User: The target is a PE family protein from Actinophytocola, possibly just one domain of it, and the binder is an 80-residue minibinder.

Target sequence: MTTPAPGFAVEVGELERHAAELPQVAAAMRKPLSILREHTASPRPQEVAAVSAVEHEYGTFTEDLANRQSRAADLVDATALALHDIAQVYRRVDGQG

Starting design: MSNKEELKKLVKDFGKLKKKMKIKQKETEKLVERLAAGEVDDKLIDEIKDSVDEQEEDTKELVKLMKKIYKQIEKVEKDS

Predicted starting complex, target first:
């Protein structure tokens, strides 16, 4: 455990707290993708005729959504790791004022 | 504005964006749950598309803020 410094330790500590919370944000970003994937794996053919134009757009929409949000969630996770590492390095240097 | 004051501002902005993104994802989840429950509606699909677009842009901004914070911490470290 590192001891916070009076210099900028508050800012670094807050940053570390935000970094620790980012995986929850990434998980929340992935939750809608999970719901859509589960829904797609259980086809609902009874709506095909009434929603043919929407069904075509739905398939394209689902794939595009999954790819974009997965990449975004991965970036949020990567940001969390980067900020955690940054905060750890700088926390130890600013131990005393 | 001092380097420490600028760092404080960047960290505050990061926290605000994080909170916005968390709230937005809860909203997106509710929209997707309606679609999964069988509410097939063009306006709902457009709302989901808009929500994903916004979240993608917010994620890009989050990364930019992280990079700015990294640079700003280096400035503060160099001053101490």
């Amino acid at each position: 455990m590192t001891t916070p410094a009076p210099g900028f330790a508050v800012e670094v500590g807050e940053l570390e707290r935000h970094a620790a919370e980012l995986p929850q944000v990434a998980a929340a970003m992935r939750k809608p993708l999970s719901i859509l994937r589960e829904h797609t794996a259980s086809p609902r053919p009874q709506e095909v005729a009434a929603v043919s134009a929407v069904e075509h757009e739905y398939g394209t929409f689902t794939e595009d959504l999954a790819n974009r949000q997965s990449r975004a969630a991965d970036l949020v996770d990567a940001t969390a790791l980067a900020l955690h590492d940054i905060a750890q390095v700088y926390r130890r240097v600013d131990g005393q004022g | 504005m001092s380097n420490k004051e600028e760092l404080k501002k960047l960290v505050k902005d990061f926290g605000k964006l994080k909170k916005k993104m968390k709230i937005k994802q809860k909203e997106t989840e509710k929209l997707v749950e309606r679609l999964a429950a069988g509410e097939v509606d063009d306006k709902l699909i457009d709302e989901i598309k808009d929500s994903v677009d916004e979240q993608e842009e917010d994620t890009k901004e989050l990364v930019k803020l992280m990079k700015k914070i990294y640079k700003q911490i280096e400035k503060v470290e160099k001053d101490s």

What is the site like?

Model: It is a long, mostly helical surface, where nonpolar target residues such as Leu22, Phe61 and Leu83 lie among charged ones such as Glu21, Lys31 and Arg68. The binder lays two helices along it. All structures here are predicted, and each outcome reflects a computed score for the interface, not a measurement.

User: The starting sequence is our working design. What do L7D and I48K do in the opening round?

Model: Computed binding goes down sharply. Binder Asp7 keeps the contact with target Phe8 but loses Glu11. Lys48 gives up isoleucine's packing against target Phe61 and Leu65 for a hydrogen bond to Gln69, and the binder shifts. Putting charges at nonpolar contacts is a plausible cause, though the two effects cannot be separated.

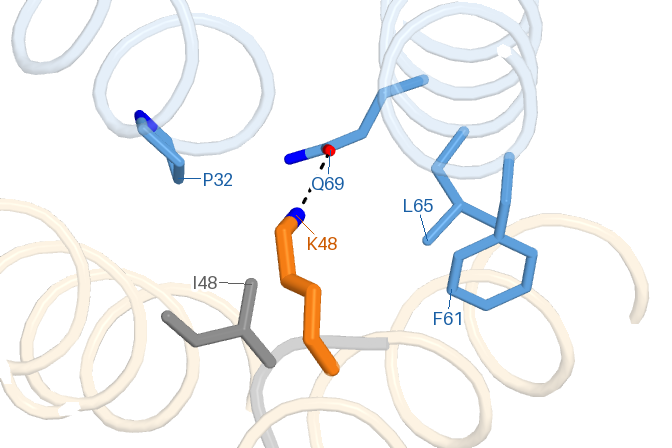
I48K near target Phe61, Leu65 and Gln69, with the old side chain gray, the new one orange and target residues blue. The close-ups each come from a single predicted structure, whose polar contacts are dashed; the description keeps to bonds found in a majority of the models.

User: What about L7M with M21A?

Model: The pair is inferior by the score, and the binder docks differently. Binder Met7 leaves target Phe8 and Glu11 and only grazes Val51. Met21 had faint contacts around target Val25, whereas Ala21 lies against Phe61. These new partners reflect the relocation and say little about either mutation alone.

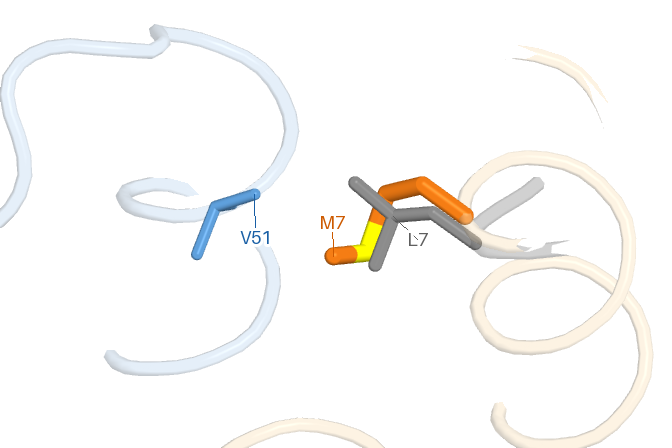
L7M near target Val51, with the old binder overlaid on the new pose.

User: And L62F by itself?

Model: It is predicted to weaken binding. Binder Leu62 rests on target Leu22, while Phe62 meets Leu36, Tyr58, Phe61 and Thr62 in a different arrangement. The ring may be too bulky for the leucine's place.

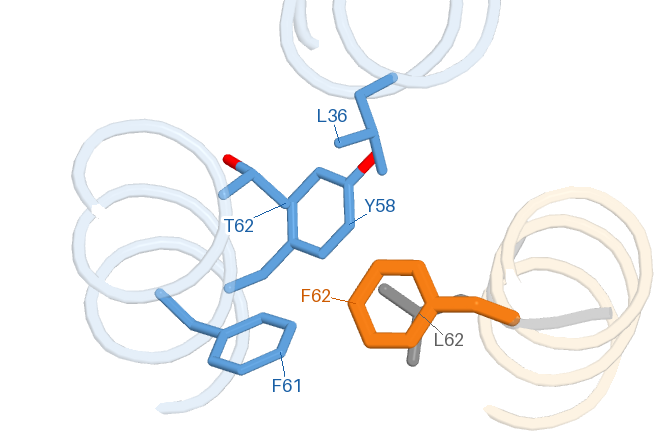
L62F with target Leu36, Tyr58, Phe61 and Thr62, the old binder overlaid on the new pose.

User: How do E74D and S80A fare?

Model: They score below the working design. The binder shifts, and its Asp74 forms a salt bridge with target Arg44, replacing glutamate's faint contact with Tyr90. Binder position 80 has no consistent partner before or after. The contacts offer no clear explanation for the drop.

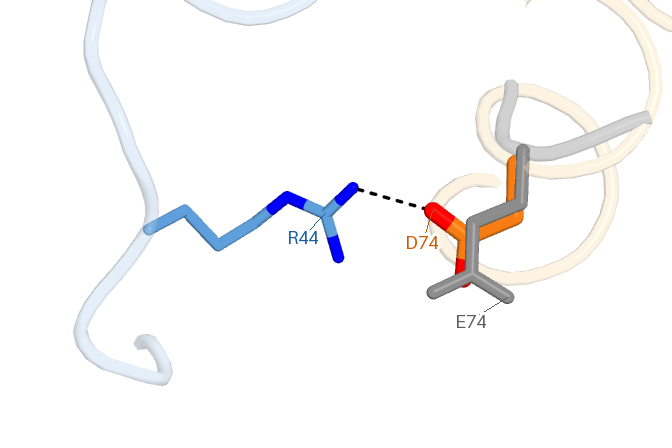
E74D near target Arg44, with the old binder overlaid on the new pose.

User: What happens with D42E and Q55F?

Model: Together they are computed to be unfavorable. Binder position 42 stays without a lasting contact, and Phe55 presses on target Gln69, which the glutamine only brushed. As the binder slides, its Ala36 loses target His39 and its Val52 loses target Gln69, which may outweigh the ring's gain.

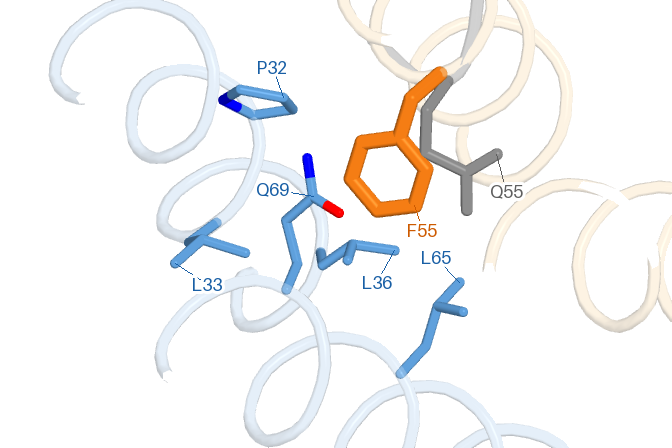
Q55F near target Leu36, Leu65 and Gln69, with the old binder overlaid on the new pose.

User: What comes of F14L and K18I?

Model: Computed binding goes up, and both mutations enter the working design. Binder Leu14 keeps phenylalanine's contacts with target His18 and Leu83 but drops Leu22 and Thr79. Ile18 still lies against target His18, Glu21 and Leu22, without lysine's hydrogen bond and salt bridge. Binder Lys22 now pairs with target Glu21 instead, and binder Leu7 moves from target Phe8 and Glu11 to Tyr90. Compact nonpolar side chains may fit this leucine-lined patch better, but neither mutation can be credited alone.

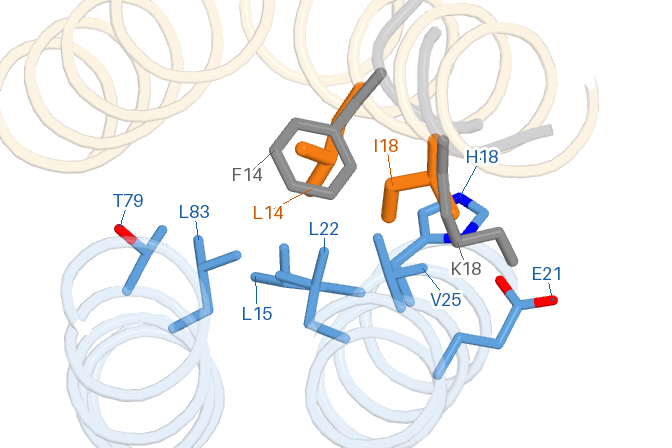
F14L and K18I among target His18, Glu21, Leu22, Thr79 and Leu83.

User: Does I45V with K49Y change anything?

Model: The score is essentially level, so neither is kept. Both binder positions still touch target Phe61, and Tyr49 also reaches Leu65. That patch seems to accept the swap without rewarding it.

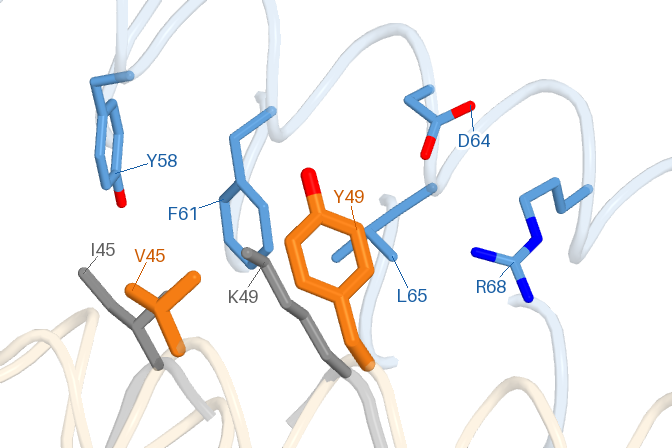
I45V and K49Y near target Tyr58, Phe61 and Leu65.

User: What is the effect of Q25F?

Model: It is unfavorable in the prediction. Binder Gln25 lies against target Ala28 and Met29 and hydrogen-bonds to the Ala28 backbone. Phenylalanine keeps that packing and adds target Pro32, but cannot make the hydrogen bond, which is the likely cost.

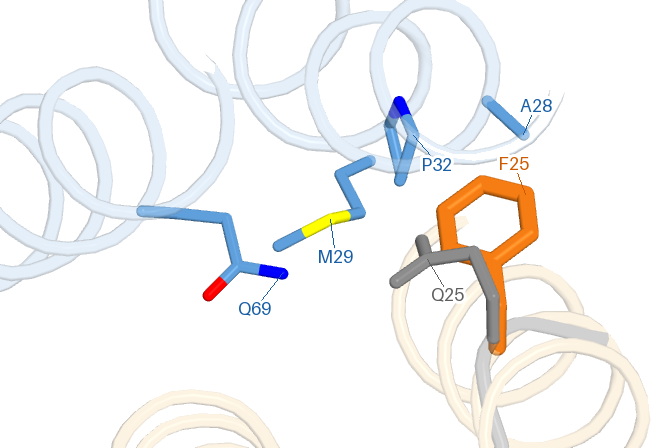
Q25F beside target Ala28, Met29 and Pro32.

User: And Q55F paired with D53E?

Model: Computed binding hardly moves, and the working design stands. Binder Glu53 preserves aspartate's salt bridge to target Arg68, while Phe55 firms up a faint contact with target Met29. So Q55F does not always bring a penalty, though both its partner mutation and the background differ from before.

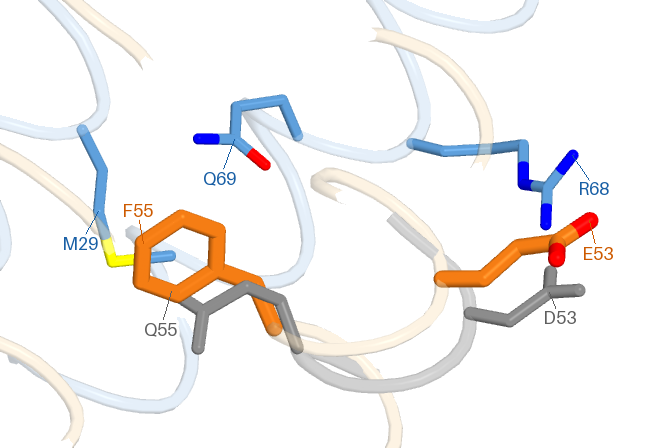
D53E and Q55F near target Met29, Arg68 and Gln69.

User: How does the round with K4R and G15L go?

Model: It scores far below the working design. Binder Lys4 touched target Phe8, but Arg4 finds no regular partner. Gly15 sat just within reach of target His18, whereas Leu15 meets Glu57 in a shifted pose. Adding bulk at the glycine may displace the helix, although the arginine could also contribute.

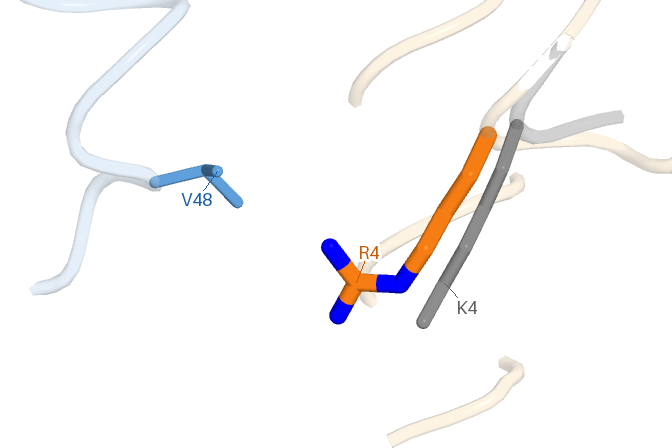
K4R near target Val48, with the old binder overlaid on the new pose.

User: What does V11K do?

Model: It is neutral by the score and is not carried forward. Binder Val11 contacts target Glu14 and Leu15. Lysine keeps Leu15 and trades Glu14 for Glu11, gaining a salt bridge and a hydrogen bond to its backbone. The cost of shedding water from charged groups may cancel those gains.

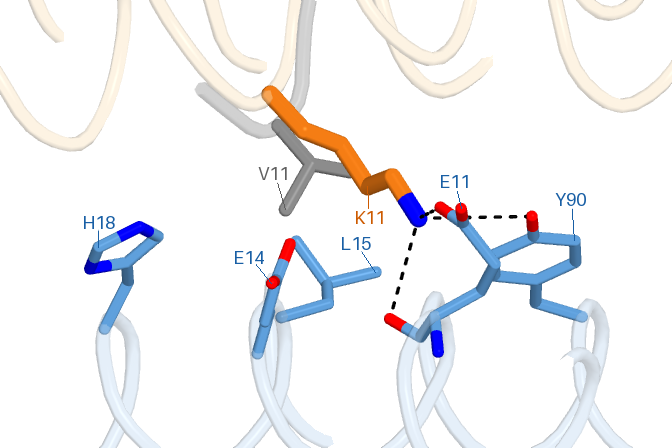
V11K among target Glu11, Glu14 and Leu15.

User: What about E29L with L35F?

Model: Predicted binding stays about the same, so both are left out. Binder Leu29 loses glutamate's salt bridge to target Lys31 but packs against Lys31 and Pro32. Phe35 settles against target Leu36, Phe61 and Thr62, where leucine only skimmed Leu36 and His39. Extra packing may offset the lost charge pair.

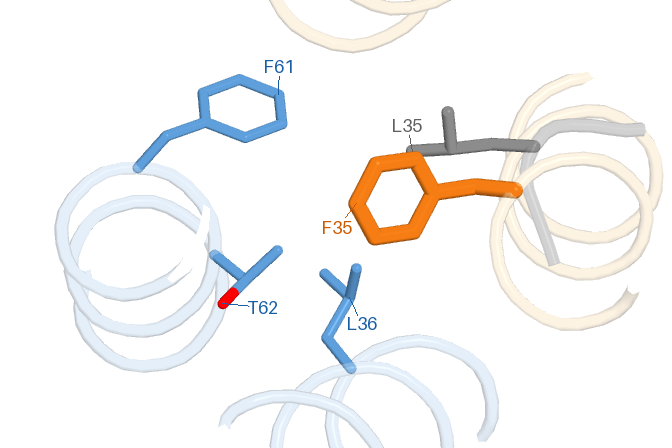
L35F against target Leu36, Phe61 and Thr62.

User: And Q25K?

Model: Lysine is inferior to glutamine by the score. It still touches target Ala28, but loses Met29 and the hydrogen bond to the Ala28 backbone. Both replacements at binder position 25 forfeit that bond, which suggests that the glutamine's amide matters.

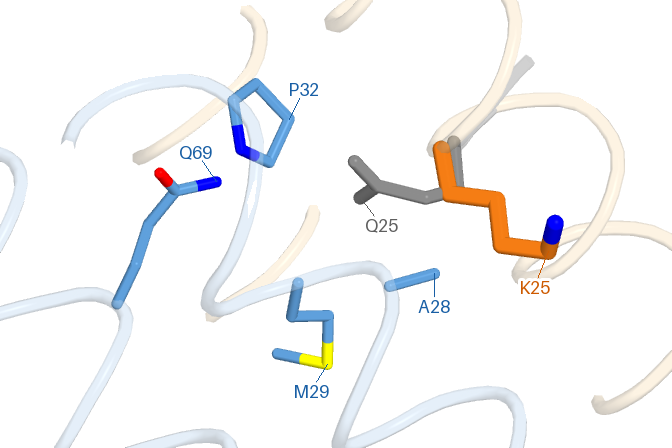
Q25K beside target Ala28, Met29 and Pro32.

User: How does L62Y turn out?

Model: It is predicted to weaken binding greatly. In the working design, binder Leu62 nestles among target Leu22, Val76 and Thr79. Tyr62 ends up against target Leu36, Phe61 and Thr62 in another binding mode, much as phenylalanine did. The original site appears too tight for an aromatic ring.

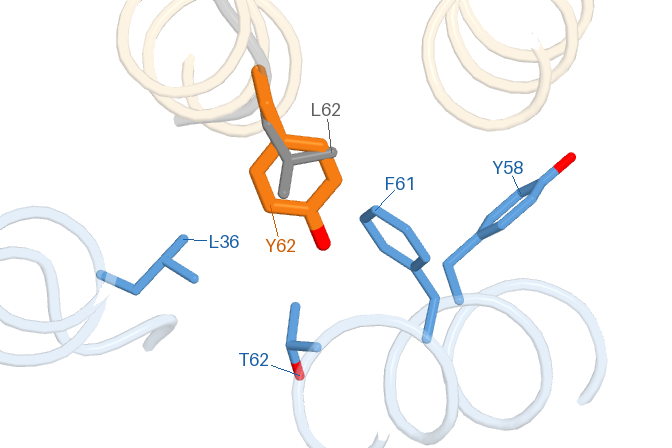
L62Y with target Leu36, Tyr58, Phe61 and Thr62, the old binder overlaid on the new pose.

User: What follows from I73A?

Model: It is predicted to strengthen binding and joins the working design. Binder Ile73 touched target Ile86 and Tyr90. Alanine touches Val89 and Tyr90, and its backbone hydrogen-bonds to Tyr90. Nearby, binder Asn3 and Leu7 pick up target Phe8, and binder Lys4 picks up target Glu11. The smaller side chain probably lets this end of the binder sit closer.

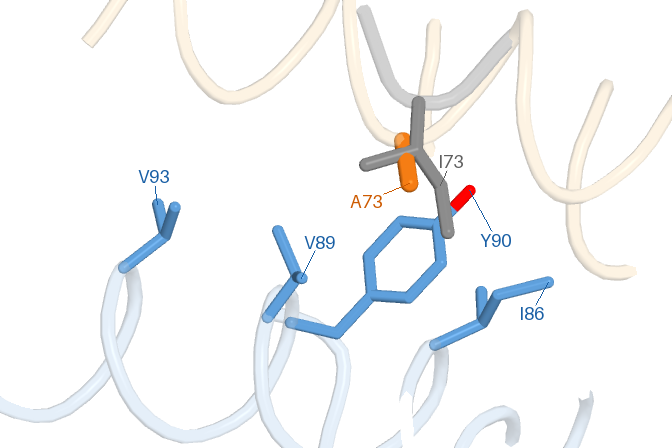
I73A near target Ile86, Val89, Tyr90 and Val93.

User: And M66A?

Model: Computed binding is practically unchanged, and methionine stays. Binder Met66 spans target Thr79, Ala82, Leu83 and Ile86, while alanine reaches only Leu83. The salt bridge from binder Glu77 to target Arg92 also disappears. The contacts do not explain why these losses cost so little.

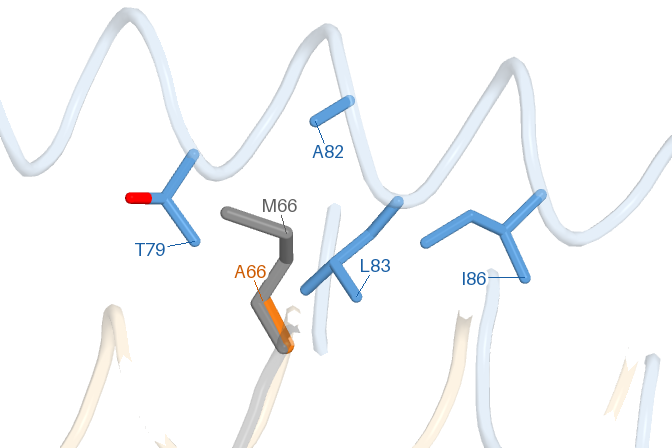
M66A near target Thr79, Ala82, Leu83 and Ile86.

User: What does the charge reversal E33K do?

Model: It scores on a par with the working design and is not adopted. Binder Glu33 only grazes target Ile35, and lysine leans on it more fully. Neither forms a salt bridge with the target, so charge probably matters little here.

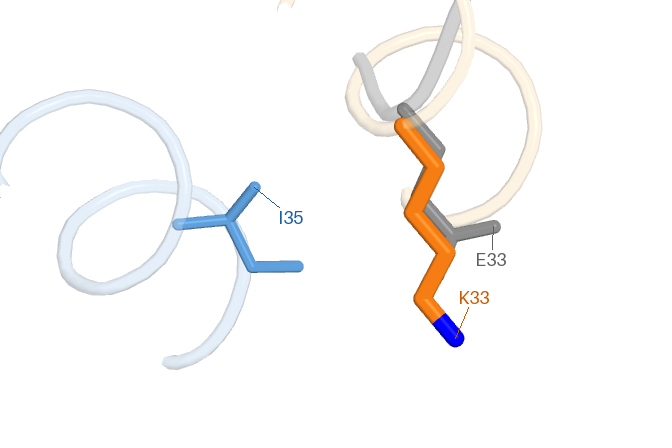
E33K beside target Ile35.

User: How about L14P with L35Y?

Model: This round is computed to be strongly unfavorable. Binder Pro14 keeps target His18 but loses Leu83. Tyr35 keeps target Leu36 and exchanges Tyr58 and Phe61 for Thr62. Binder Gln25 also loses its hydrogen bond to target Ala28. Proline disrupts helices, and a ring at position 35 was tolerated earlier, so L14P is the likelier cause, though it is not tested alone.

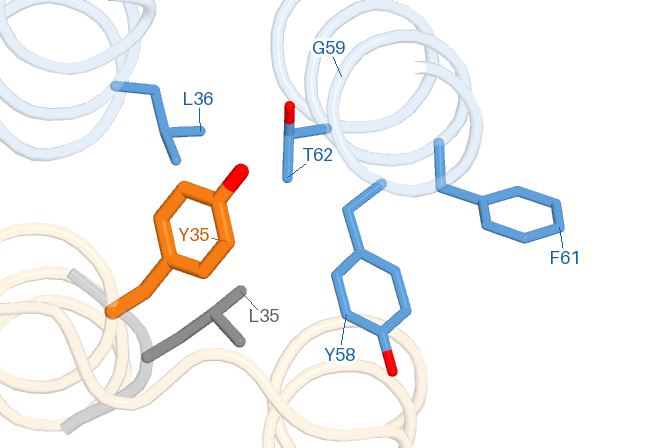
L35Y among target Leu36, Tyr58, Phe61 and Thr62.

User: And Q72D?

Model: The score shows no real change, so glutamine remains. Binder Asp72 turns a marginal contact with target Tyr90 into a hydrogen bond, and the backbone of binder Ile69 gains one to the same tyrosine. These bonds may merely replace ones made with water.

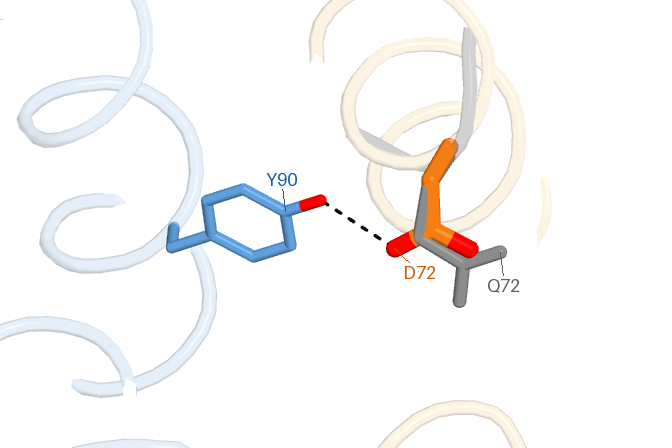
Q72D beside target Tyr90.

User: Which design comes out best overall?

Model: The one carrying F14L, K18I and I73A. It scores far above the start, and its interface is predicted with confidence.

Final design: MSNKEELKKLVKDLGKLIKKMKIKQKETEKLVERLAAGEVDDKLIDEIKDSVDEQEEDTKELVKLMKKIYKQAEKVEKDS

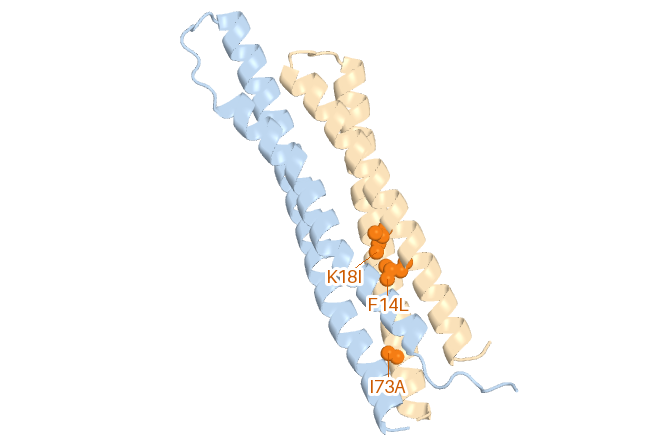
The final complex, with the target pale blue, the binder pale orange and the side chains that differ from the start as orange spheres.

User: So what does this target want from a binder?

Model: The predictions favor modest nonpolar side chains along both binder helices. Leu14 and Ile18, favored as a pair, cover target His18, Leu22 and Leu83. Binder Leu62 fits among target Leu22, Val76 and Thr79, and a small residue at binder position 73 suits target Val89 and Tyr90. Binder Leu7 covers target Phe8, while Leu35, Ile45 and Ile48 gather around target Phe61.

Among polar contacts, the best supported is binder Gln25 bonding to the backbone of target Ala28. The modelled interface also pairs binder Lys22 with target Glu21, and binder Asp53 and Glu56 with target Arg68. Binder positions 11, 33, 66 and 72 each tolerate the substitution tried.

The predictions argue against aromatic rings at binder position 62 and against giving up Gln25. Less certainly, since these come from paired mutations, they discourage charges at 7 and 48, bulk at 15 and proline at 14. Extra contacts alone do not reliably raise computed binding, and the favored changes put compact side chains in place of larger or longer ones.